# Mutating a Nanobody Against a Fungal DUF7907 Protein

The target is a DUF7907 domain-containing protein from the fungus *Talaromyces*.

Target sequence: MRFSTISLLSLAAAAPVLGQNNGTYLKTHAGKYLGYTMVSRGIMIGLAVDGQSKASKASINSKGNLEIEIEGGESKAGMSLSDISGGPGNLSEVLIGYETPTKGFTFDQNGGLTLDEERFHGFFACREGGEEGQMYWATEETKTPDGCEKLSFAKVA

Starting nanobody, numbered sequentially along the chain: QVQLVESGGGLVQAGGSLRLSCAASGRTSSIIAMGWFRQAPGKEREFVAAIVWSSGRTYYADSVKGRFTISRDNAKNTVYLQMNSLKPEDTAVYYCAAKDKDDKGYSFFLGPSYWGQGTQVTVSS

This is the structural model for those sequences.
């Protein structure tokens, strides 16, 4: 007597853990993508890059942190909106992979990146001194400085 | 319009400590951040530590976090880098740097407004 084959019932795929998704590219209407460059080990800055090949995948974790894939996808680093006001028009610097990541990021129903932070008045990219636009954020409503563009990131499907 | 002068470099054994100082002079009221970079032979200059003038918030490269402490003396317009548990790989020329609020160039991390002359730190094994 041979054993009968066991019928395999597939378990329903578990729903993804809240805030744990495969990363996706973030893109603006102007065709800029979210990327980064390394300043030092453990400190990176955000960039608005000119093509998906230069871009980094990003995701929002269960704490509401925006995480950026680094080192070719081998690890992730969180985005932090810093207090350093050094950008054009008194814009503040955006760091990646340093201090405690900023909380409160979400994607809205249209896939747009939003931040639940009272002081947050948008991301900007400014091309002073670099090939790619360096990311900054505004702590108050502001006119777009010369050489900068406002960034409204959304998930690429 | 701002001059930065480092001091406190020298030769020290591994596991030892040094304290670097950087005095700012000139139009110092425009400074919004100060800090330290270093350059080892054959390597690019790299960020070490920074302090934001208004908030006192500090930033450290991973390689020095927990071993180095940046601080400031407001009355003297001076920043310090306390370097503890020094390793041979900390051997470098250490440069003080500052960011001017009126500088529309790079961020402090990519391009400070002013640089000091550098001070040599050598850590022997």
């Amino acid at each position: 007597m041979r054993f009968s084959t066991i019928s395999l019932l597939s378990l329903a795929a578990a729903a993804p853990v809240l805030g744990q998704n495969n990363g996706t590219y973030l893109k603006t209407h102007a065709g800029k993508y979210l990327g980064y460059t390394m300043v030092s080990r453990g400190i990176m800055i955000g960039l608005a890059v000119d093509g998906q090949s230069k871009a980094s995948k990003a995701s929002i974790n269960s704490k509401g942190n925006l995480e950026i894939e680094i080192e070719g996808g081998e690890s992730k680093a969180g985005m932090s909106l810093s207090d350093i006001s050094g950008g054009p028009g008194n814009l503040s610097e955006v760091l990646i992979g340093y201090e405690t990541p900023t909380k409160g990021f979400t994607f809205d129903q249209n896939g747009g990146l939003t931040l639940d932070e009272e002081r947050f008045h948008g991301f900007f990219a400014c091309r002073e001194g670099g090939e790619e636009g360096q990311m900054y954020w505004a702590t108050e409503e502001t006119k777009t400085p010369d050489g900068c563009e406002k960034l409204s990131f959304a998930k690429v499907a | 319009q701002v001059q930065l002068v480092e001091s406190g470099g020298g030769l020290v054994q591994a596991g030892g400590s040094l304290r670097l100082s950087c005095a700012a002079s000139g139009r110092t009221s425009s400074i919004i951040a100060m800090g330290w970079f270093r350059q080892a032979p054959g390597k690019e200059r790299e960020f070490v530590a920074a302090i934001v003038w208004s908030s006192g918030r500090t930033y450290y490269a991973d390689s020095v976090k927990g071993r180095f402490t940046i601080s400031r003396d407001n009355a003297k317009n001076t920043v310090y880098l306390q370097m503890n548990s020094l390793k041979p790989e900390d051997t470098a020329v250490y440069y003080c740097a500052a960011k001017d609020k009126d500088d529309k160039g790079y961020s402090f991390f990519l391009g400070p407004s002013y640089w000091g002359q550098g001070t040599q730190v050598t850590v022997s094994s």

Every structure and every binding outcome below was computed, with effects judged from predicted complexes and their interfaces; nothing was measured in a laboratory.

## R57E, T58V, F108Q and L110W

What was modeled first was R57E and T58V in CDR2 together with F108Q and L110W in CDR3, and the set appeared to leave predicted binding about where it was. The template therefore stayed as the starting design. Neither the template nor the variant gave a complex that could be trusted, so there were no reliable contacts to compare at any of these positions. The result says little about glutamate, valine, glutamine or tryptophan at these sites, because it was unclear where they would sit on the target.

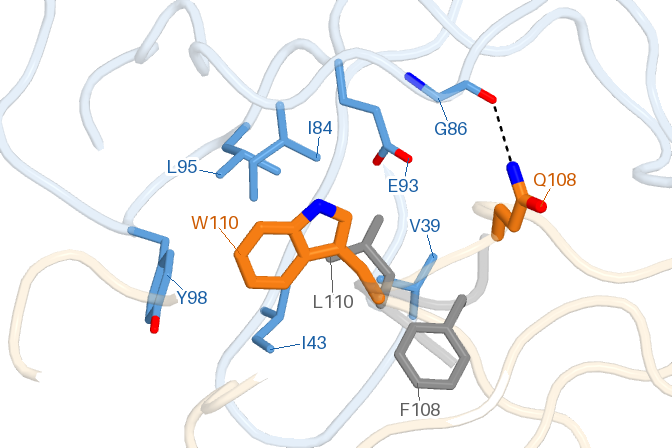
The F108Q and L110W mutations, with the old side chains in gray, the new ones in orange and target residues, including Ile43, Ile84, Glu93 and Leu95, in blue; the old binder is laid onto the new pose. These views use one predicted model apiece and draw its polar contacts as dashes; a bond that most other predictions lack is treated as absent in the text.

## Y106R

Bottom line on Y106R, a single mutation in CDR3: much improved predicted binding. Arg106 was carried forward. The template had offered no dependable pose for Tyr106, but in the variant Arg106 lay against the target's Glu131, formed a salt bridge with it, and used its side chain to hydrogen-bond to the backbone of the target's Glu132. A likely reason is charge: this part of the target is rich in glutamates, and arginine brings a positive charge that tyrosine lacks.

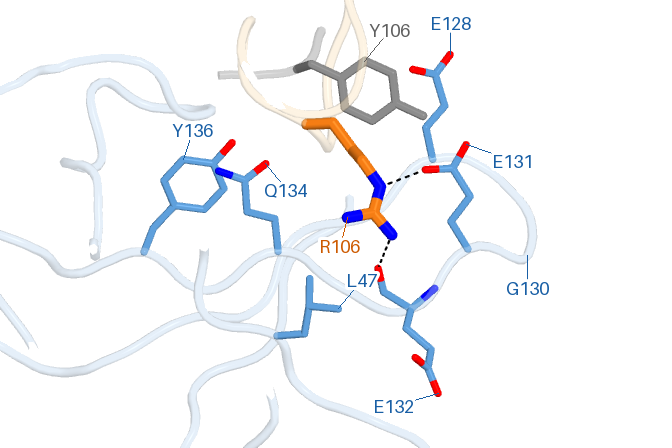
The Y106R mutation, drawn with target residues including Glu128, Glu131, Glu132 and Gln134.

## I32V and R57N

In terms of binding the target, I32V in CDR1 and R57N in CDR2 together presumably made the binder better than the template, and both were kept. Ile32 had only grazed the target's Gly86, whereas Val32 rested against Ser85. Arg57 had paired with the target's Glu99; Asn57 gave up that salt bridge and instead hydrogen-bonded to Asp83 and packed against it. Nearby, the binder's Val52 and Ser55 also gained contacts with Asp83. Not everything improved, since Arg106 lost its packing on Glu131. The small polar asparagine may have suited the crowded surroundings of Asp83, but the two mutations were not separated, so neither can claim the gain.

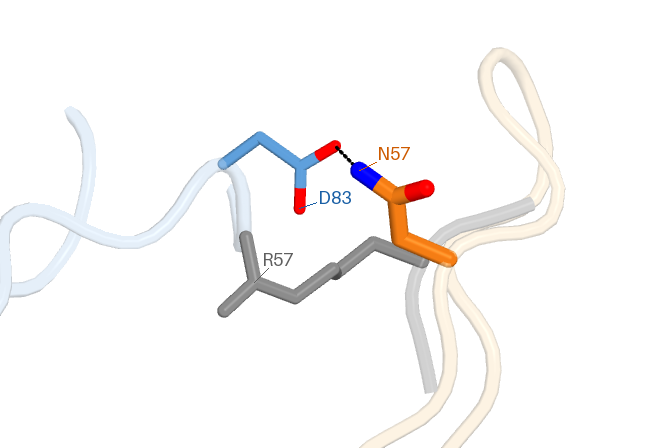
The R57N mutation beside the target's Asp83, with the old binder laid onto the new pose.

## G105S and F108L

G105S and F108L, both in CDR3, appeared detrimental to predicted binding, and the template was left unchanged. Gly105 had lightly touched several target residues, among them Pro88 and Glu128; Ser105 only brushed Gly130. At position 108 the backbone hydrogen bond to the target's Glu93 survived the change from phenylalanine to leucine. Elsewhere, Val32 lost its packing on Ser85, and the backbone of Ser107 lost its hydrogen bond to Gln134. Those losses may account for the poorer prediction, but this pair cannot show which mutation caused them.

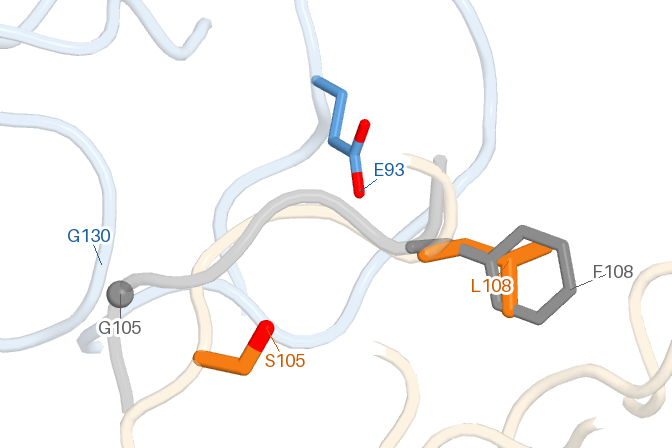
The G105S and F108L mutations near the target's Gly130 and Glu93, with the old binder laid onto the new pose.

## Y59R, D103V, R106Q and F108I

What was modeled here was Y59R in CDR2 with D103V, R106Q and F108I in CDR3, and the combination appeared to impair predicted binding severely. None of it was kept. In the template, Tyr59 packed against the target's Ser82, Ile84, Leu95 and Tyr98, and its side chain hydrogen-bonded to Asp83. Arg106 lay along Glu128, Phe108 held Glu93 through its backbone, and Asp103 had no lasting contact. The variant had no reliable pose, so its new contacts cannot be read. Losing an aromatic ring at 59 and a positive charge at 106 are both plausible causes, but the blame cannot be divided among the mutations.

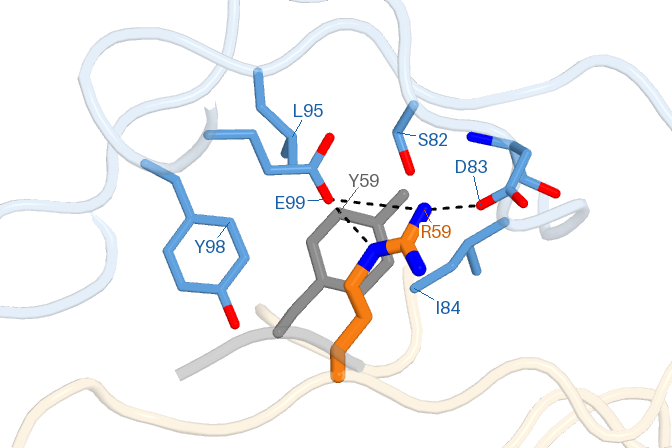
The Y59R mutation, drawn with target residues including Asp83, Ile84, Leu95 and Tyr98.

## S107G

Bottom line on S107G, in CDR3: far better predicted binding, and Gly107 joined the template. Residue 107 itself did the same job before and after, using its backbone to hydrogen-bond to the target's Gln134 and Tyr136. The visible gain was next door, where Arg106 regained its packing and salt bridge with Glu131 and its side-chain hydrogen bond to the backbone of Glu132. Glycine has no side chain and is more flexible than serine, which may have let the loop settle in a way that suited Arg106.

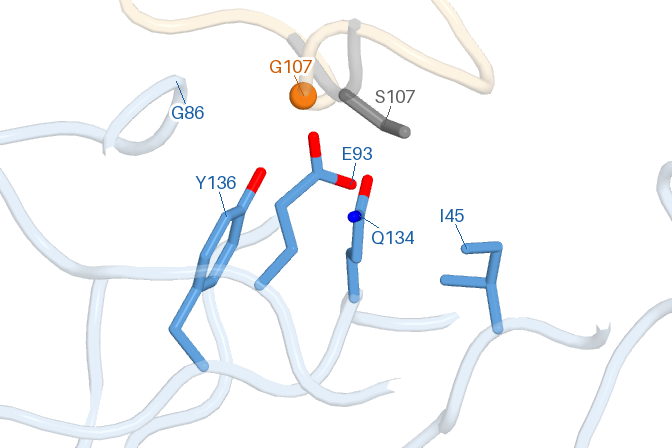
The S107G mutation, drawn with target residues including Glu93, Gln134 and Tyr136.

## W53L

In terms of binding the target, W53L in CDR2 presumably made the binder about on par with the template, which was retained. Neither Trp53 nor Leu53 made a lasting contact with the target. That fits the flat result: a large aromatic side chain was exchanged for a smaller greasy one where little seemed to depend on it.

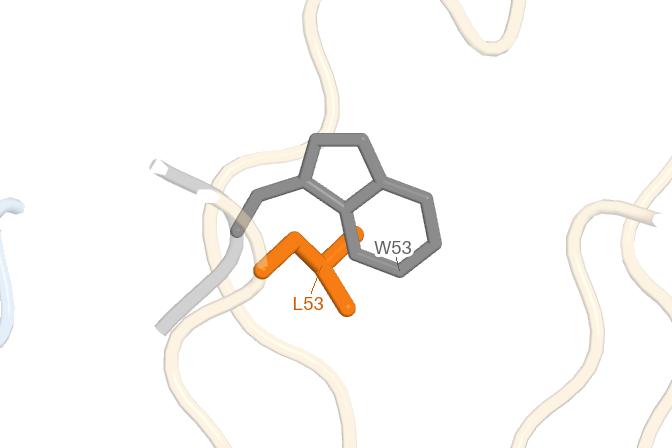
The W53L mutation, with no target residue close enough to be drawn.

## Y59E

Y59E, tested alone in CDR2, appeared strongly detrimental to predicted binding, and Tyr59 stayed. Glu59 still packed on the target's Ile84 and Tyr98 and hydrogen-bonded to Ser82 and Tyr98, but it lost tyrosine's packing on Leu95 and its hydrogen bonds to Asp83. It also sat close to Glu99, which carries the same charge. Around it, Val52 and Ser55 lost their contacts with Asp83. The likely reason is that a negative charge suits this partly greasy, partly acidic surface poorly.

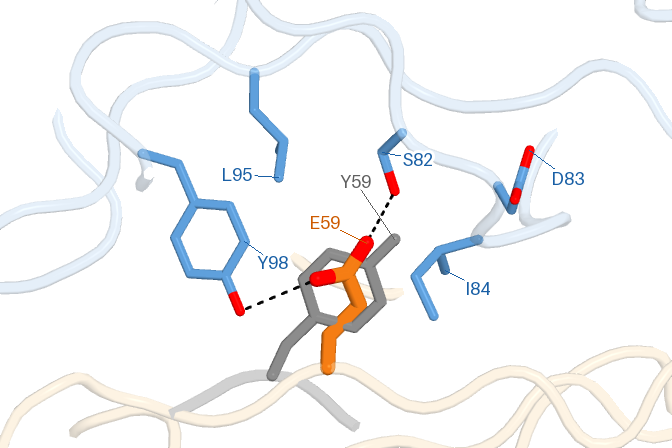
The Y59E mutation, drawn with the target's Ser82, Asp83, Ile84, Leu95 and Tyr98.

## F108L

What was modeled in this case was F108L in CDR3, on its own, and it appeared to impair predicted binding. Phe108 was retained. Both residues made the same backbone hydrogen bond to the target's Glu93, so the listed contacts do not explain the drop. Leucine is smaller and lacks the aromatic ring, which may matter in ways those contacts miss. The result does show that F108L was unfavorable even without G105S beside it.

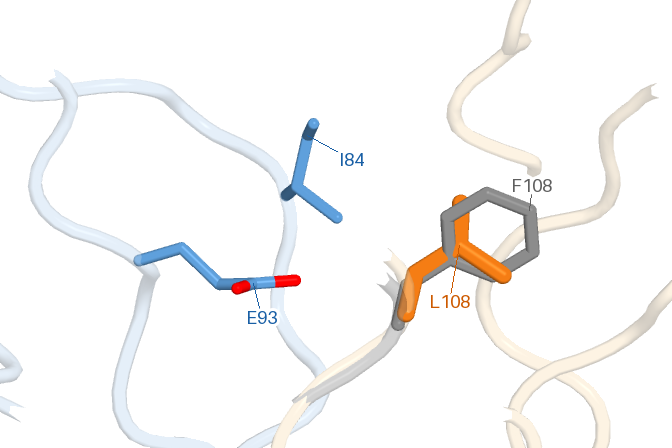
The F108L mutation near the target's Ile84 and Glu93.

## A33M, V52Y, K99Q and F109H

Bottom line on A33M in CDR1, V52Y in CDR2, and K99Q and F109H in CDR3: much poorer predicted binding, with no change to the template. There, Phe109 packed among the target's Val39, Ile43, Ile45, Ile84, Glu93 and Leu95. Val52 lay against Asp83 and Ile84, Lys99 against Gly86, and Ala33 barely met Ile84. The variant yielded no reliable pose. Placing the more polar histidine in a largely greasy pocket is one plausible cause, but the four mutations were never tested apart.

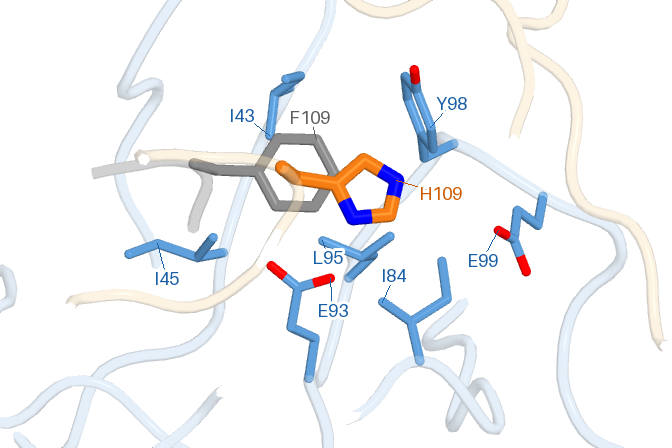
The F109H mutation, drawn with target residues including Ile43, Ile45, Ile84 and Leu95.

## A33V, D102N, D103L and F109I

In terms of binding the target, A33V in CDR1 with D102N, D103L and F109I in CDR3 presumably made the binder better than the template, and all four were carried forward. Val33 packed on the target's Ile84, which Ala33 had hardly reached. Ile109 kept the packing on Val39, Ile45 and Ile84, gave up that on Ile43 and Leu95, and gained a backbone hydrogen bond to Glu93. Positions 102 and 103 had no lasting contact before or after. Greasy side chains at 33 and 109 suit the greasy target residues they met, though the gain belongs to the set as a whole.

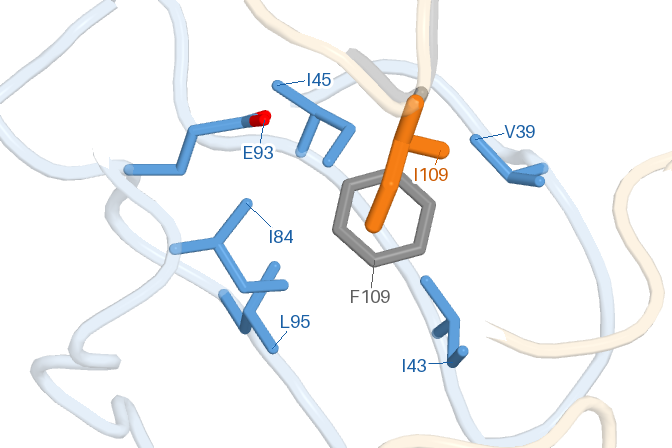
The F109I mutation, drawn with the target's Val39, Ile43, Ile45, Ile84, Glu93 and Leu95.

## K104E

K104E, in CDR3, appeared inconsequential for predicted binding, and Lys104 stayed in the template. Lys104 had only skimmed the target's Glu128, and Glu104 made no lasting contact. Reversing the charge probably mattered little because the side chain was doing so little at the interface.

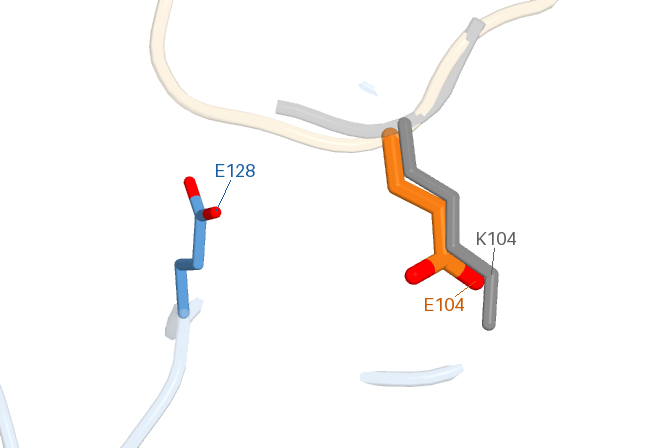
The K104E mutation near the target's Glu128.

## I109K

What was modeled here was I109K in CDR3, alone, and it appeared to impair predicted binding severely. Ile109 was kept. It had packed on the target's Val39, Ile45 and Ile84 while its backbone held Glu93; with Lys109 no trustworthy pose remained. A charged side chain is costly to bury among greasy ones, which probably explains the collapse.

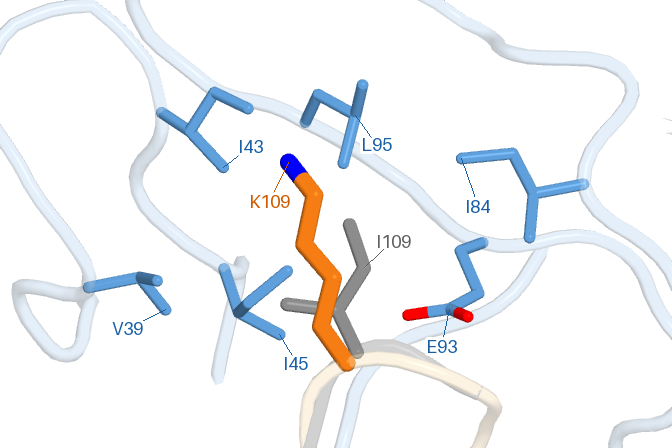
The I109K mutation, drawn with target residues including Val39, Ile45, Ile84 and Glu93; the variant is laid onto the earlier design's pose.

## L110S

Bottom line on L110S, in CDR3: poorer predicted binding, so Leu110 remained. Leu110 had packed on the target's Thr37, Ile45 and Gln134. Ser110 replaced that packing with a hydrogen bond to Gln134, while Gly107 lost its own backbone bond to the same residue. The small polar serine probably could not make up for the greasy surface that leucine had covered.

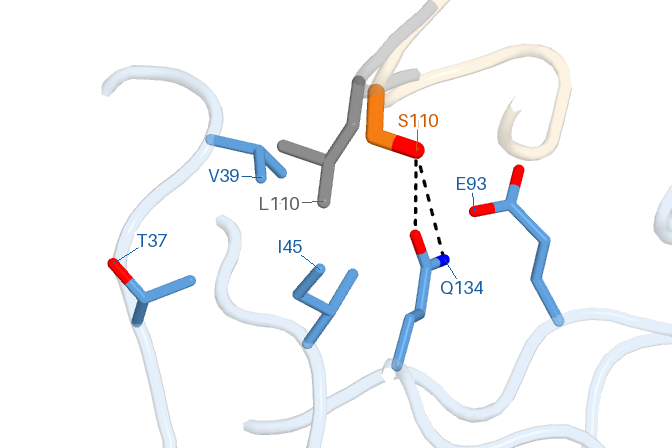
The L110S mutation, drawn with the target's Thr37, Val39, Ile45, Glu93 and Gln134.

## V32N, V33Y, G105R and G107Y

In terms of binding the target, V32N and V33Y in CDR1 with G105R and G107Y in CDR3 presumably made the binder far inferior to the template, and none was adopted. Val33 had packed on the target's Ile84, and Gly107 had held Gln134 and Tyr136 through its backbone, while Val32 and Gly105 made only light contacts. The variant had no dependable pose. Bulky side chains in place of both glycines may have been hard to fit, but the mutations cannot be judged singly.

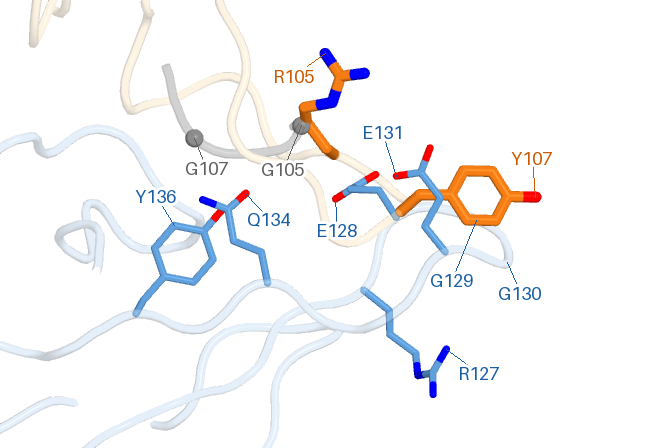
The G105R and G107Y mutations, drawn with target residues including Glu128, Glu131, Gln134 and Tyr136; the variant is laid onto the earlier design's pose.

## The best design

The best design overall was the template completed by A33V, D102N, D103L and F109I, which also carried I32V, R57N, Y106R and S107G. Its predicted binding was far better than that of the starting nanobody.

Final sequence: QVQLVESGGGLVQAGGSLRLSCAASGRTSSIVVMGWFRQAPGKEREFVAAIVWSSGNTYYADSVKGRFTISRDNAKNTVYLQMNSLKPEDTAVYYCAAKDKNLKGRGFILGPSYWGQGTQVTVSS

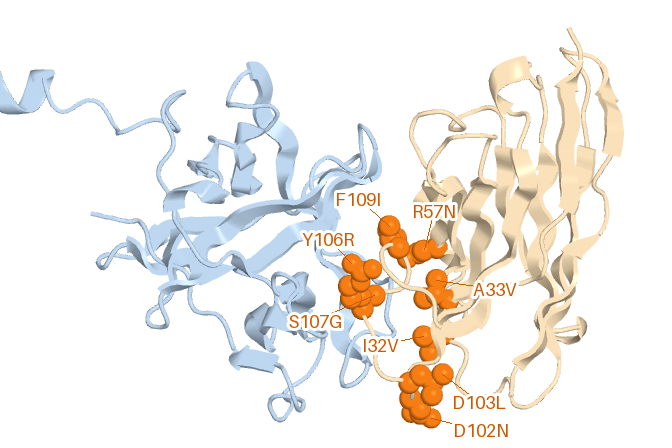
The whole final complex, with the target in pale blue, the binder in pale orange and the side chains that differ from the start as orange spheres.

## What this target wants from a binder

The predictions favor a greasy CDR3 side chain at position 109, facing the target's Val39, Ile45 and Ile84. Phenylalanine and isoleucine both served there, lysine alone was very unfavorable, and histidine appeared only in a failed set. Leucine at 110 extends this contact, and serine was a poor substitute. Phenylalanine is favored at 108, although the contacts do not show why.

Tyrosine at 59 appears central, combining packing on Ile84, Leu95 and Tyr98 with hydrogen bonds to Asp83. Glutamate alone was much worse there, and arginine failed as part of a set. Asparagine at 57 and serine at 55 also address Asp83, though asparagine's benefit was seen only alongside I32V.

Near the target's Glu128 and Glu131, a positive charge at 106 is favored, and arginine gave a large predicted gain by itself. Glycine at 107 is favored beside it. Keeping glycine at 105 seems prudent, but its replacements were tested only in combinations. Small greasy residues at 32 and 33 fit the better designs, with the same caution.

Positions 53 and 104 tolerated change and offer little leverage. The main things to avoid are charge in the greasy pocket, loss of the tyrosine at 59, and bulk where the CDR3 backbone meets Gln134 and Tyr136, this last resting on a combined variant only.